A binder for this site on a Peptidase A2 domain-containing protein from the TACK group faced a mixed chemical problem. The surface combined positively charged side chains, aromatic rings and stretches of backbone able to form hydrogen bonds. Covering nonpolar groups can favor association, but polar groups stripped of water need new partners.

The target sequence was: MKCTLELADEYEYLKEDYVEPYPVVSIRLHRRELKGVIAVNALVDTGFDGALILSRSLGDYISRYVEPDGFEELDAAWIGIPCDVYVVNVQIDGRWFRVKSYLPRAGDLGTIVGRILLNKVYICLRGPERKLYFAKTPPSKSRR

The starting design, a 73-residue minibinder, was: SLENAKEIAEIGLKQFPPPSPDPDVVNRIILTFEGKTYELLFYREEDDDGNIYAVIVIIQEDEKTDVVDILLN

Every structure and binding effect described here, however plausible, was computed rather than measured.

In the starting model, the binder's strands and an adjoining loop lay against the target's Trp96, Phe97, His30 and Val37, while acidic binder residues paired with the target's Arg28, Arg32 and Arg98. Each mutant was built on the best design so far, called the current lead, and compared with it. All changes refer to the binder.

## Mutant 1: D24P, L41M, D69N

Before these changes, loop residue Asp24 grazed the target's Arg98. In the strands, Leu41 rested on the target's Trp96 and Asp69 formed a salt bridge with its Arg32. The binder ended up with far worse predicted binding, and the starting design stayed. No reliable bound arrangement emerged. Proline's missing amide hydrogen, methionine's flexibility or the lost charge could each have contributed.

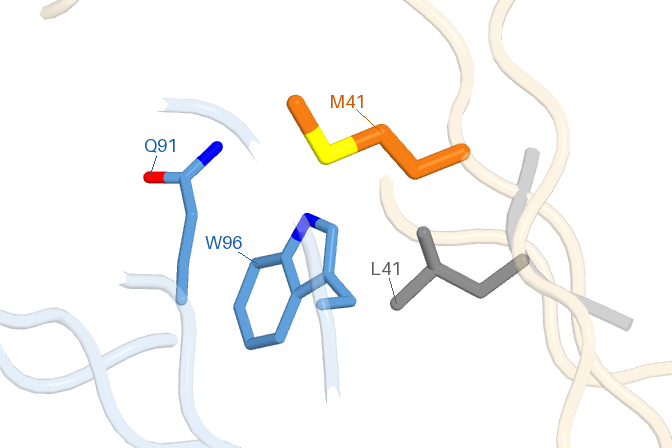
L41M is shown near the target's Gln91 and Trp96, with the old side chain gray, the new one orange and target residues blue. Only one of the repeated predictions is pictured each time, with dashes for its possible hydrogen bonds; the discussion ignores those that don't recur across predictions.

## Mutant 2: D24E, R28S

Asp24 made only glancing contact with the target's Arg98, and the binder's Arg28, in the first strand, lay on the target's Trp96. This variant was predicted to bind better and became the current lead. Glu24 formed a backbone hydrogen bond with the target's Arg98, while Ser28 hardly reached the tryptophan. The binder's Glu63 also replaced Asp62 as partner to the target's Arg28 and Val37. Removing a positive charge near an arginine-rich surface may have helped, though neither change was tested alone.

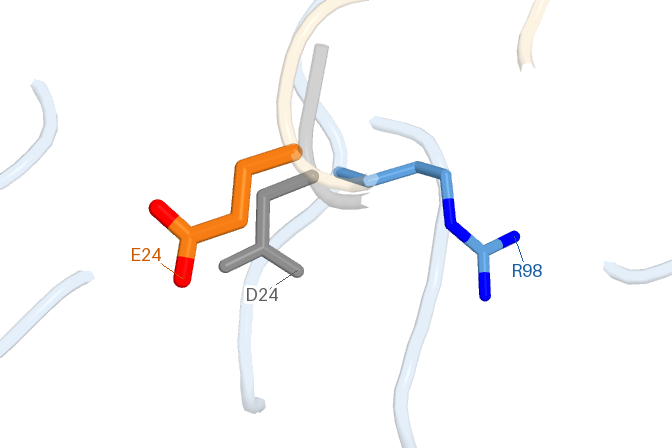
D24E is shown with the target's Arg98.

## Mutant 3: I59F, K64Y, V67W

These changes put aromatic rings in the third and fourth strands. Ile59 had touched the target's Val37 and Trp96, Lys64 had skimmed its Lys35 and Gly36, and Val67 had leaned on its Arg32. Predicted engagement waned sharply, and the lead was kept. The complex could not be modelled with confidence. Crowding was a plausible cause, but no single ring could be blamed.

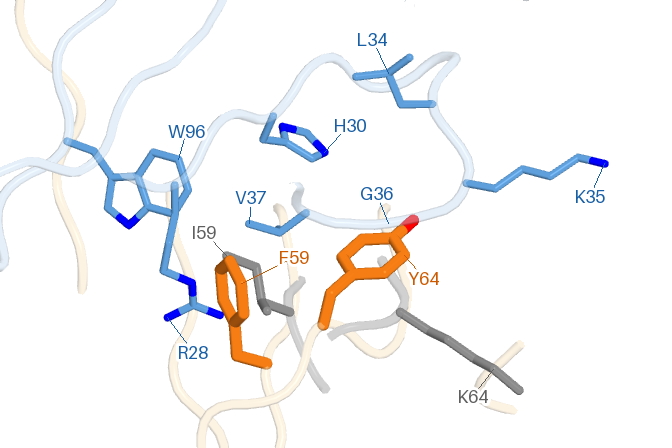
I59F and K64Y are shown with target residues including Lys35, Gly36, Val37 and Trp96.

## Mutant 4: S28I, V67Q

Ser28 sat at the edge of the target's Trp96, and Val67 lay against its Arg32. The mutant was computed to bind much more weakly than the current lead and was dropped. With no dependable model of the complex, the cause remained open: isoleucine may have been too bulky, or glutamine a poor substitute for a compact, strand-favoring valine.

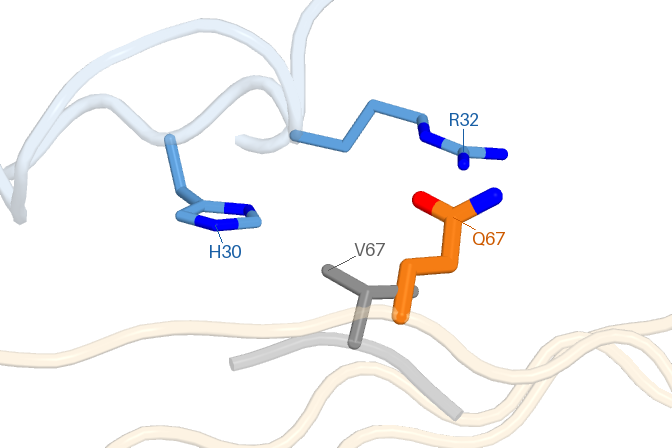
V67Q is shown with the target's His30 and Arg32.

## Mutant 5: P23L, E24Y, K64I

In the loop, Pro23 brushed the target's Arg98 and Glu24 bonded to that residue's backbone. Lys64 lightly touched the target's Lys35 and Gly36. Together the changes appeared highly detrimental to predicted binding and were discarded. No convincing placement was found, so contacts offered no explanation, although losing proline might have loosened the loop.

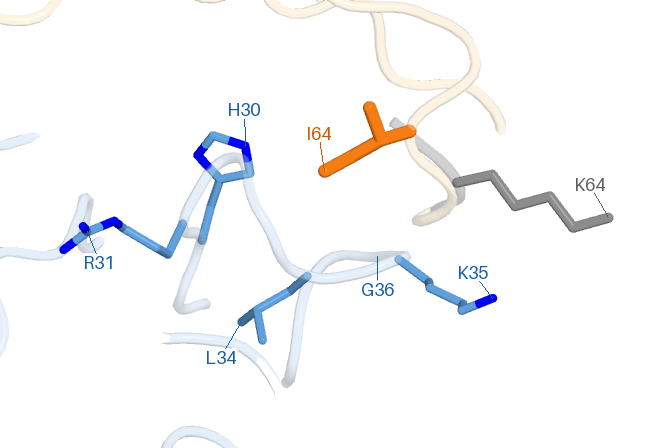
K64I is shown with target residues including Leu34, Lys35 and Gly36.

## Mutant 6: T65A

Thr65, in the fourth strand, contacted the target's His30 and Gly36 and hydrogen-bonded to the backbone of its Lys35 and Gly36. With alanine there, binding held steady in the model, and the lead kept threonine. Ala65 retained the backbone bond to the target's Lys35 and the contact with Gly36, while the binder's Glu39 gained a hydrogen bond to the target's Gln91. The threonine hydroxyl therefore seemed dispensable.

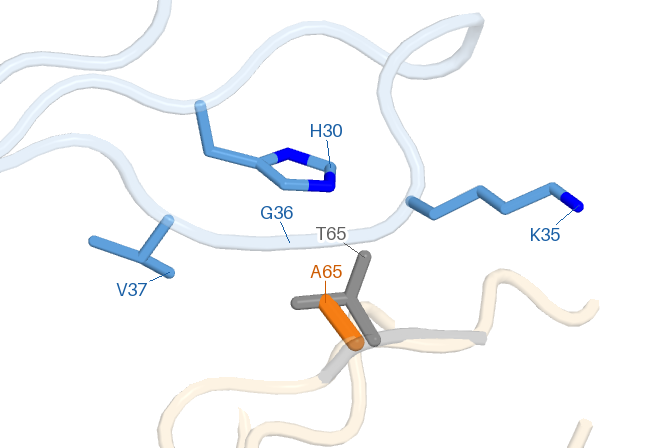
T65A is shown with the target's His30, Lys35, Gly36 and Val37.

## Mutant 7: E24F

Glu24 had held the target's Arg98 through a backbone hydrogen bond. With phenylalanine, the binder ended up with better predicted binding, and this mutant became the current lead. Phe24 gave up that bond and settled against the target's Val87, Val99 and Lys100. The binder's Pro23 now bonded to the target's Arg98, and Leu41 reached its Asn89. Covering the valines and the lysine's hydrocarbon stem probably supplied the gain.

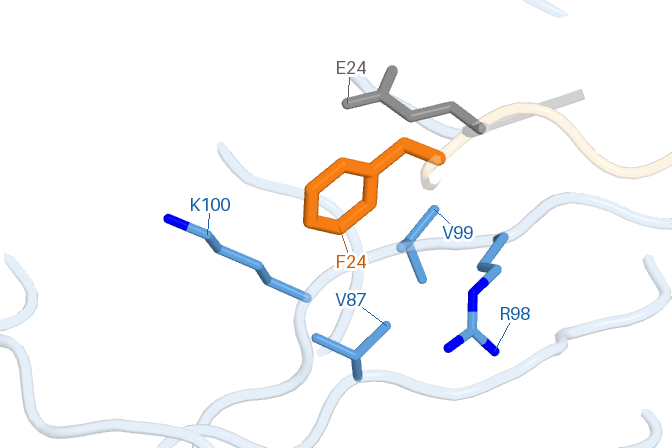
E24F is shown with the target's Val87, Arg98, Val99 and Lys100.

## Mutant 8: E63G

Glu63, in the fourth strand, formed a salt bridge with the target's Arg28 and met its Val37 through both packing and a backbone hydrogen bond. The glycine variant was predicted to bind about the same, leaving the lead unchanged. Only the backbone bond survived at this position, and the binder's Glu45 lost its pairing with the target's Arg98. The Glu63 salt bridge evidently added little, as is common where water competes for charges.

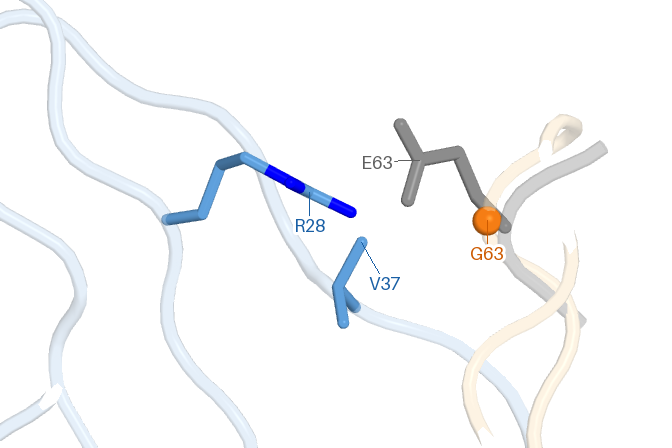
E63G is shown with the target's Arg28 and Val37.

## Mutant 9: Y43Q, T65W

Tyr43, in the second strand, lay against the target's Arg98, while Thr65 hydrogen-bonded to its His30, Lys35 and Gly36. Modelled engagement waned, and neither change was kept. Gln43 scarcely reached the arginine. Trp65 spread over the target's His30, Arg32 and Gly36 and bonded to its Leu34 backbone, but lost threonine's hydrogen bonds. The large ring may have displaced the strand, though the glutamine's share was unknown.

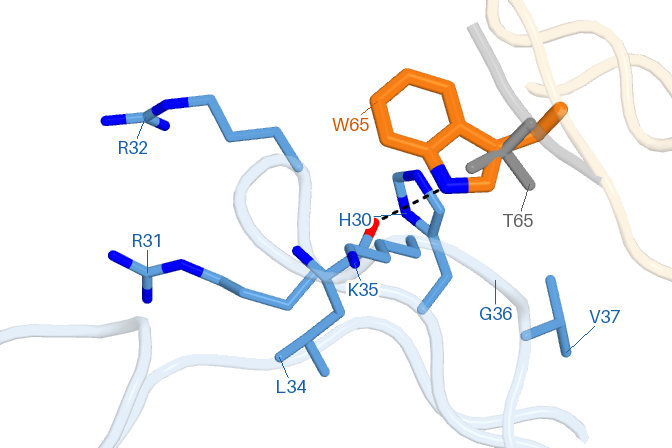
T65W is shown with target residues including His30, Arg32, Leu34 and Gly36.

## Mutant 10: E45L

Glu45, in the second strand, formed salt bridges with the target's Arg32 and Arg98. The leucine mutant was computed to bind more weakly than the current lead and was set aside. Leu45 only grazed the target's Arg98, and the binder's Thr65 lost hydrogen bonds too. A carboxylate between arginines likely supplied an attraction that hydrocarbon could not replace.

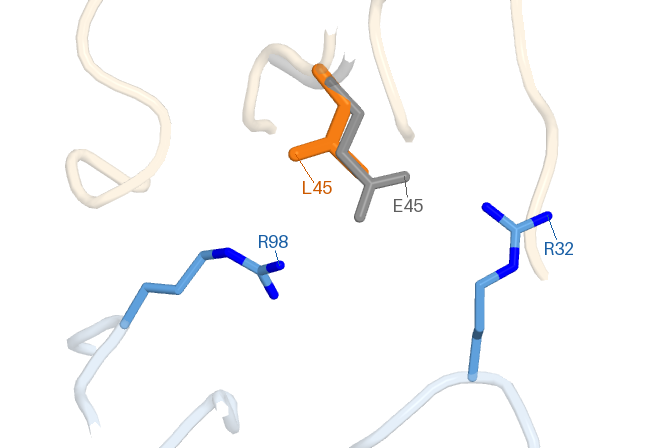
E45L is shown with the target's Arg32 and Arg98.

## Mutant 11: Y43D

The ring of Tyr43 had rested on the target's Arg98. The change appeared inconsequential for predicted binding, so tyrosine stayed. Asp43 formed a salt bridge with the same arginine, suggesting that charge pairing could substitute for ring packing. The binder's loop also shifted: Asp22 paired with the target's Lys120, and Phe24 left the valines for the target's Ile116 and Arg98 backbone.

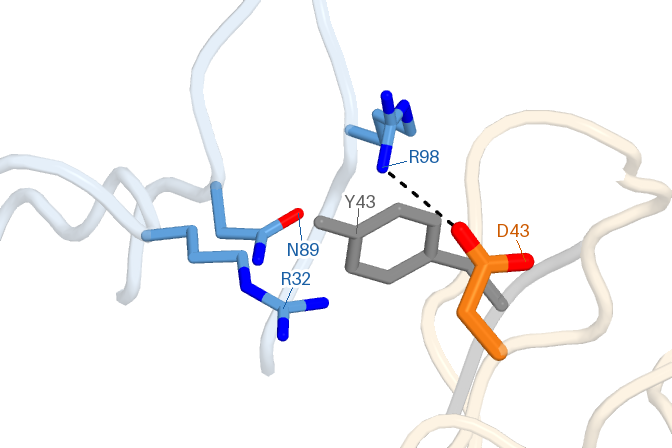
Y43D is shown with the target's Arg32, Asn89 and Arg98.

## Mutant 12: L41H

Leu41, in the second strand, was seated against the target's Asn89 and Trp96. With histidine, binding dropped steeply in the model, and the lead stood. No trustworthy complex was obtained. Because this change came alone, it pointed to position 41 itself, where a flat, polar ring was probably a poor partner for the tryptophan's nonpolar face.

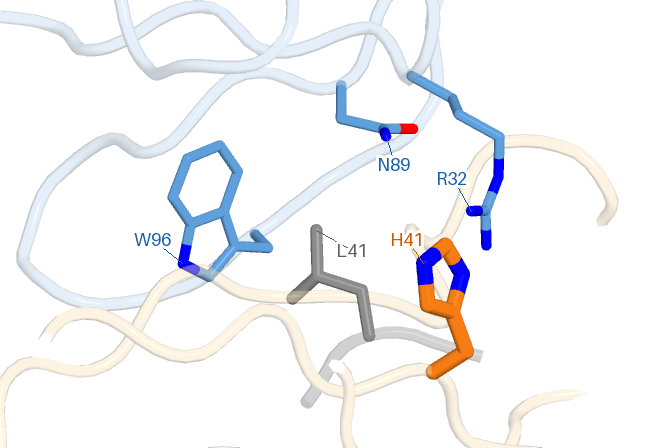
L41H is shown with the target's Arg32, Asn89 and Trp96.

## Mutant 13: E63Q

Glu63 paired with the target's Arg28 and contacted its Val37. With the charge removed, the binder ended up with about the same predicted binding, and the lead was retained. Gln63 hydrogen-bonded to the arginine and preserved the backbone bond to the valine. Like glycine, it suggested that the main chain mattered more here than the charge.

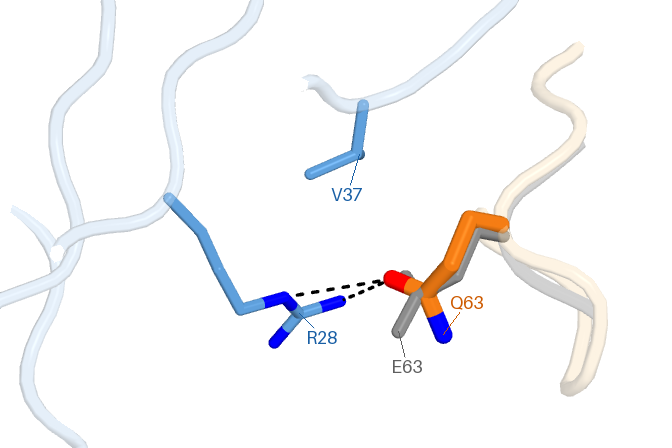
E63Q is shown with the target's Arg28 and Val37.

## Mutant 14: L41N

This change replaced the leucine touching the target's Asn89 and Trp96 with a polar residue of similar size. The variant was predicted to bind far worse and was not kept. Asn41 still touched the target's Trp96 but no longer its Asn89. Taken with histidine, this implied that contact alone was insufficient and that the position needed a nonpolar surface.

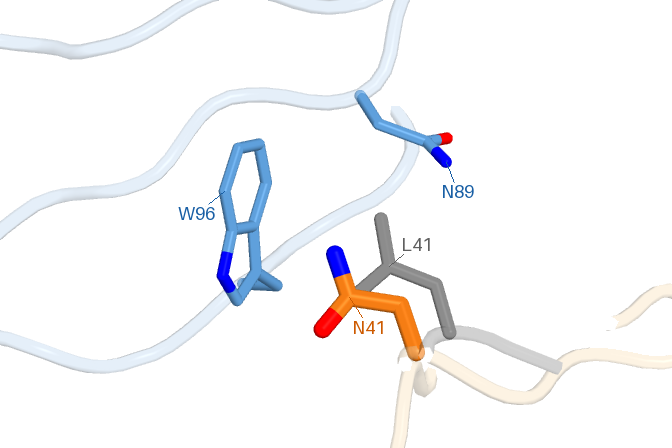
L41N is shown with the target's Asn89 and Trp96.

## Mutant 15: S20D, F24L, E63G

Loop residue Ser20 had no lasting target contact. Phe24 covered the target's Val87, Val99 and Lys100, and Glu63 met its Arg28 and Val37. Predicted engagement intensified, and all three changes entered the current lead.

Asp20 still had no steady partner, and Gly63 kept the backbone bond to the target's Val37. The binder's loop rearranged: Leu24 and Val26 bonded to the backbone of the target's Arg98 and Trp96, respectively, Val25 covered its Phe97, and Asp22 paired with its Lys120. This closer fit plausibly explained the gain. E63G alone had been neutral, but the other changes were never separated.

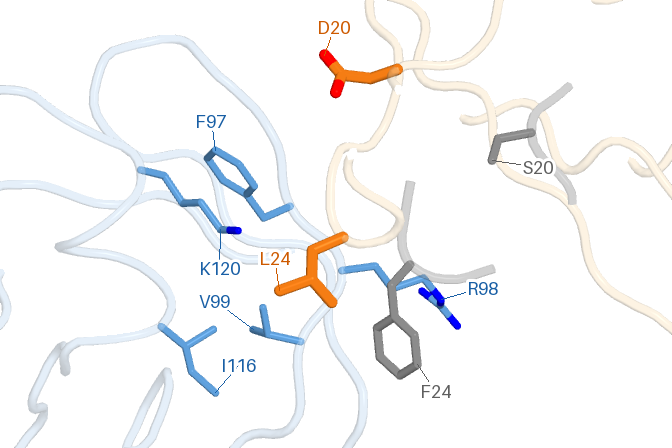
F24L and S20D are shown near the target's Phe97, Arg98, Val99, Ile116 and Lys120, with the old binder laid onto the new pose.

## Mutant 16: S28A, V57L

Ser28 was only just in touch with the target's Trp96, and Val57, in the third strand, sat on its His30. The mutant was computed to bind more weakly than the current lead, which stayed. Ala28 remained peripheral, and Leu57 extended to the target's Arg32. The binder's Glu45 lost its salt bridge to the target's Arg98, but mutant 8 had tolerated that loss, so the contacts did not clearly explain the decline.

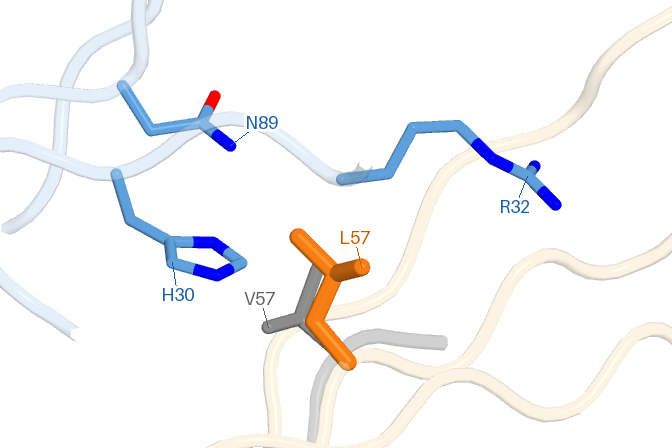
V57L is shown with the target's His30, Arg32 and Asn89.

## Mutant 17: Y43H, T65H

Tyr43 leaned on and hydrogen-bonded to the target's Arg98. Thr65 touched the target's His30 and bonded to the backbone of its Lys35 and Gly36. The pair appeared strongly detrimental to predicted binding and was not adopted. His43 preserved tyrosine's contacts, whereas His65 left the target's Lys35 and Gly36 for its Arg32. That made position 65 the likelier cause, without proving it.

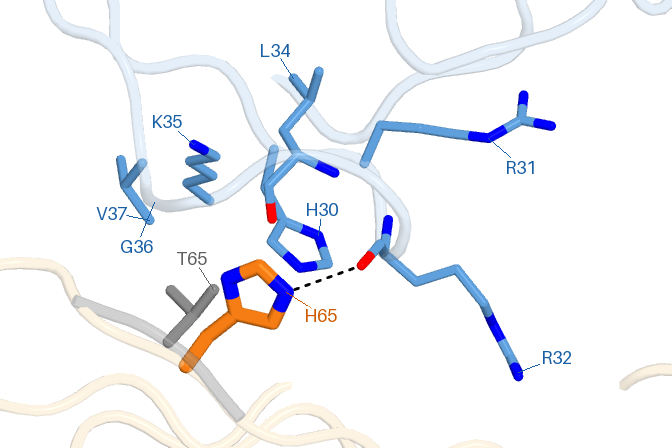
T65H is shown with target residues including His30, Arg32, Lys35 and Gly36.

## Mutant 18: V25A, T65M

Val25, in the binder's loop, covered the target's Phe97, and Thr65 held the backbone of its Lys35 and Gly36. Binding fell heavily in the model, and the lead was unchanged. Ala25 still touched the ring. Met65 contacted the target's His30, Arg32 and Gly36 without threonine's hydrogen bonds, and the binder's Tyr43 and Glu45 lost contacts with the target's Arg98. Bulk at position 65 again seemed disruptive, although the smaller alanine may have contributed.

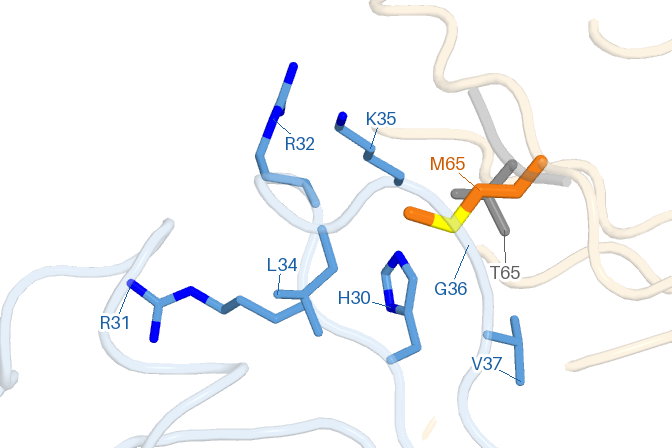
T65M is shown with target residues including His30, Arg32, Lys35 and Gly36.

## Mutant 19: D22N, I59V

Asp22 formed a salt bridge with the target's Lys120, and Ile59 spanned its Val37 and Trp96. The binder ended up with far worse predicted binding, and neither change was retained. Asn22 had no stable partner, and Val59 no longer reached the tryptophan. The binder's loop also lost its backbone bonds from Leu24 and Val26 and its contact with the target's Phe97. Either the missing charge or the shorter side chain could have unsettled the interface.

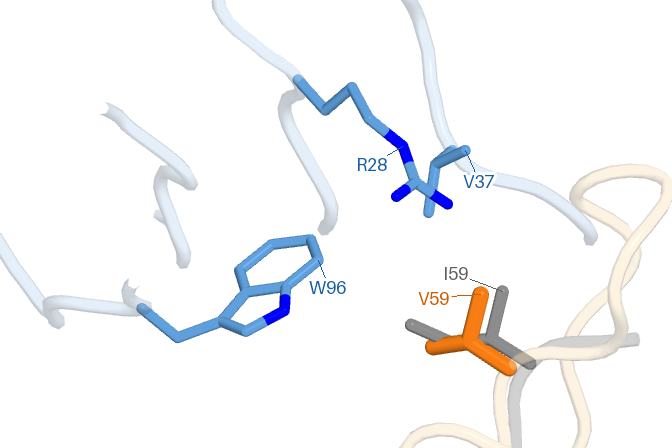
I59V is shown with the target's Arg28, Val37 and Trp96.

## What the predictions favored

The best design was mutant 15, which carried S20D, D24L, R28S and E63G relative to the start. It was predicted to bind far better than the starting design, with a confidently modelled interface.

Its sequence was: SLENAKEIAEIGLKQFPPPDPDPLVVNSIILTFEGKTYELLFYREEDDDGNIYAVIVIIQEDGKTDVVDILLN

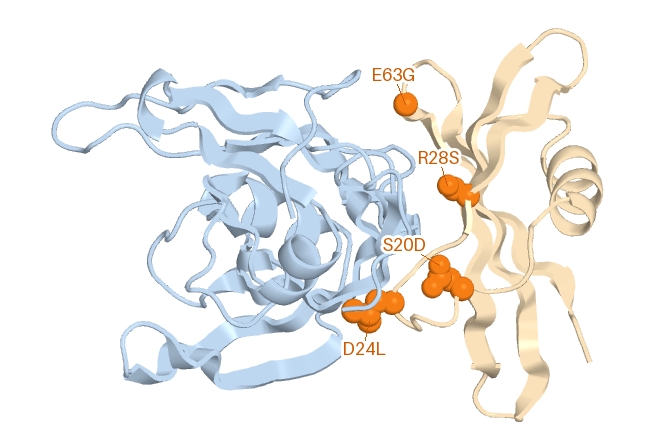
The final complex is shown with the target pale blue, the binder pale orange and side chains that differ from the start as orange spheres.

The predictions favored nonpolar cover for the target's Trp96, supplied by the binder's Val26, Leu41 and Ile59. The evidence was clearest for Leu41, where polar replacements were very costly. They also favored a nonpolar residue at binder position 24, in a loop that finally paired with the backbone of the target's Trp96 and Arg98 and placed Val25 on its Phe97.

Among the charges, the binder's Glu45, between the target's Arg32 and Arg98, had the most direct support. The binder's Asp22, Glu39 and Asp69 paired with the target's Lys120, Arg28 and Arg32, respectively, but were never changed alone. Binder position 43 accepted tyrosine or aspartate, and position 63 appeared to need only its backbone bond.

Along the target's His30, Arg32 and Lys35 to Val37 loop, the predictions favored compact binder residues: valine at 57 and 67, and threonine or alanine at 65. Every mutant that enlarged these positions fared worse, though always with accompanying changes. The features to avoid were therefore extra bulk along that edge, a polar residue at 41 and loss of the acid at 45.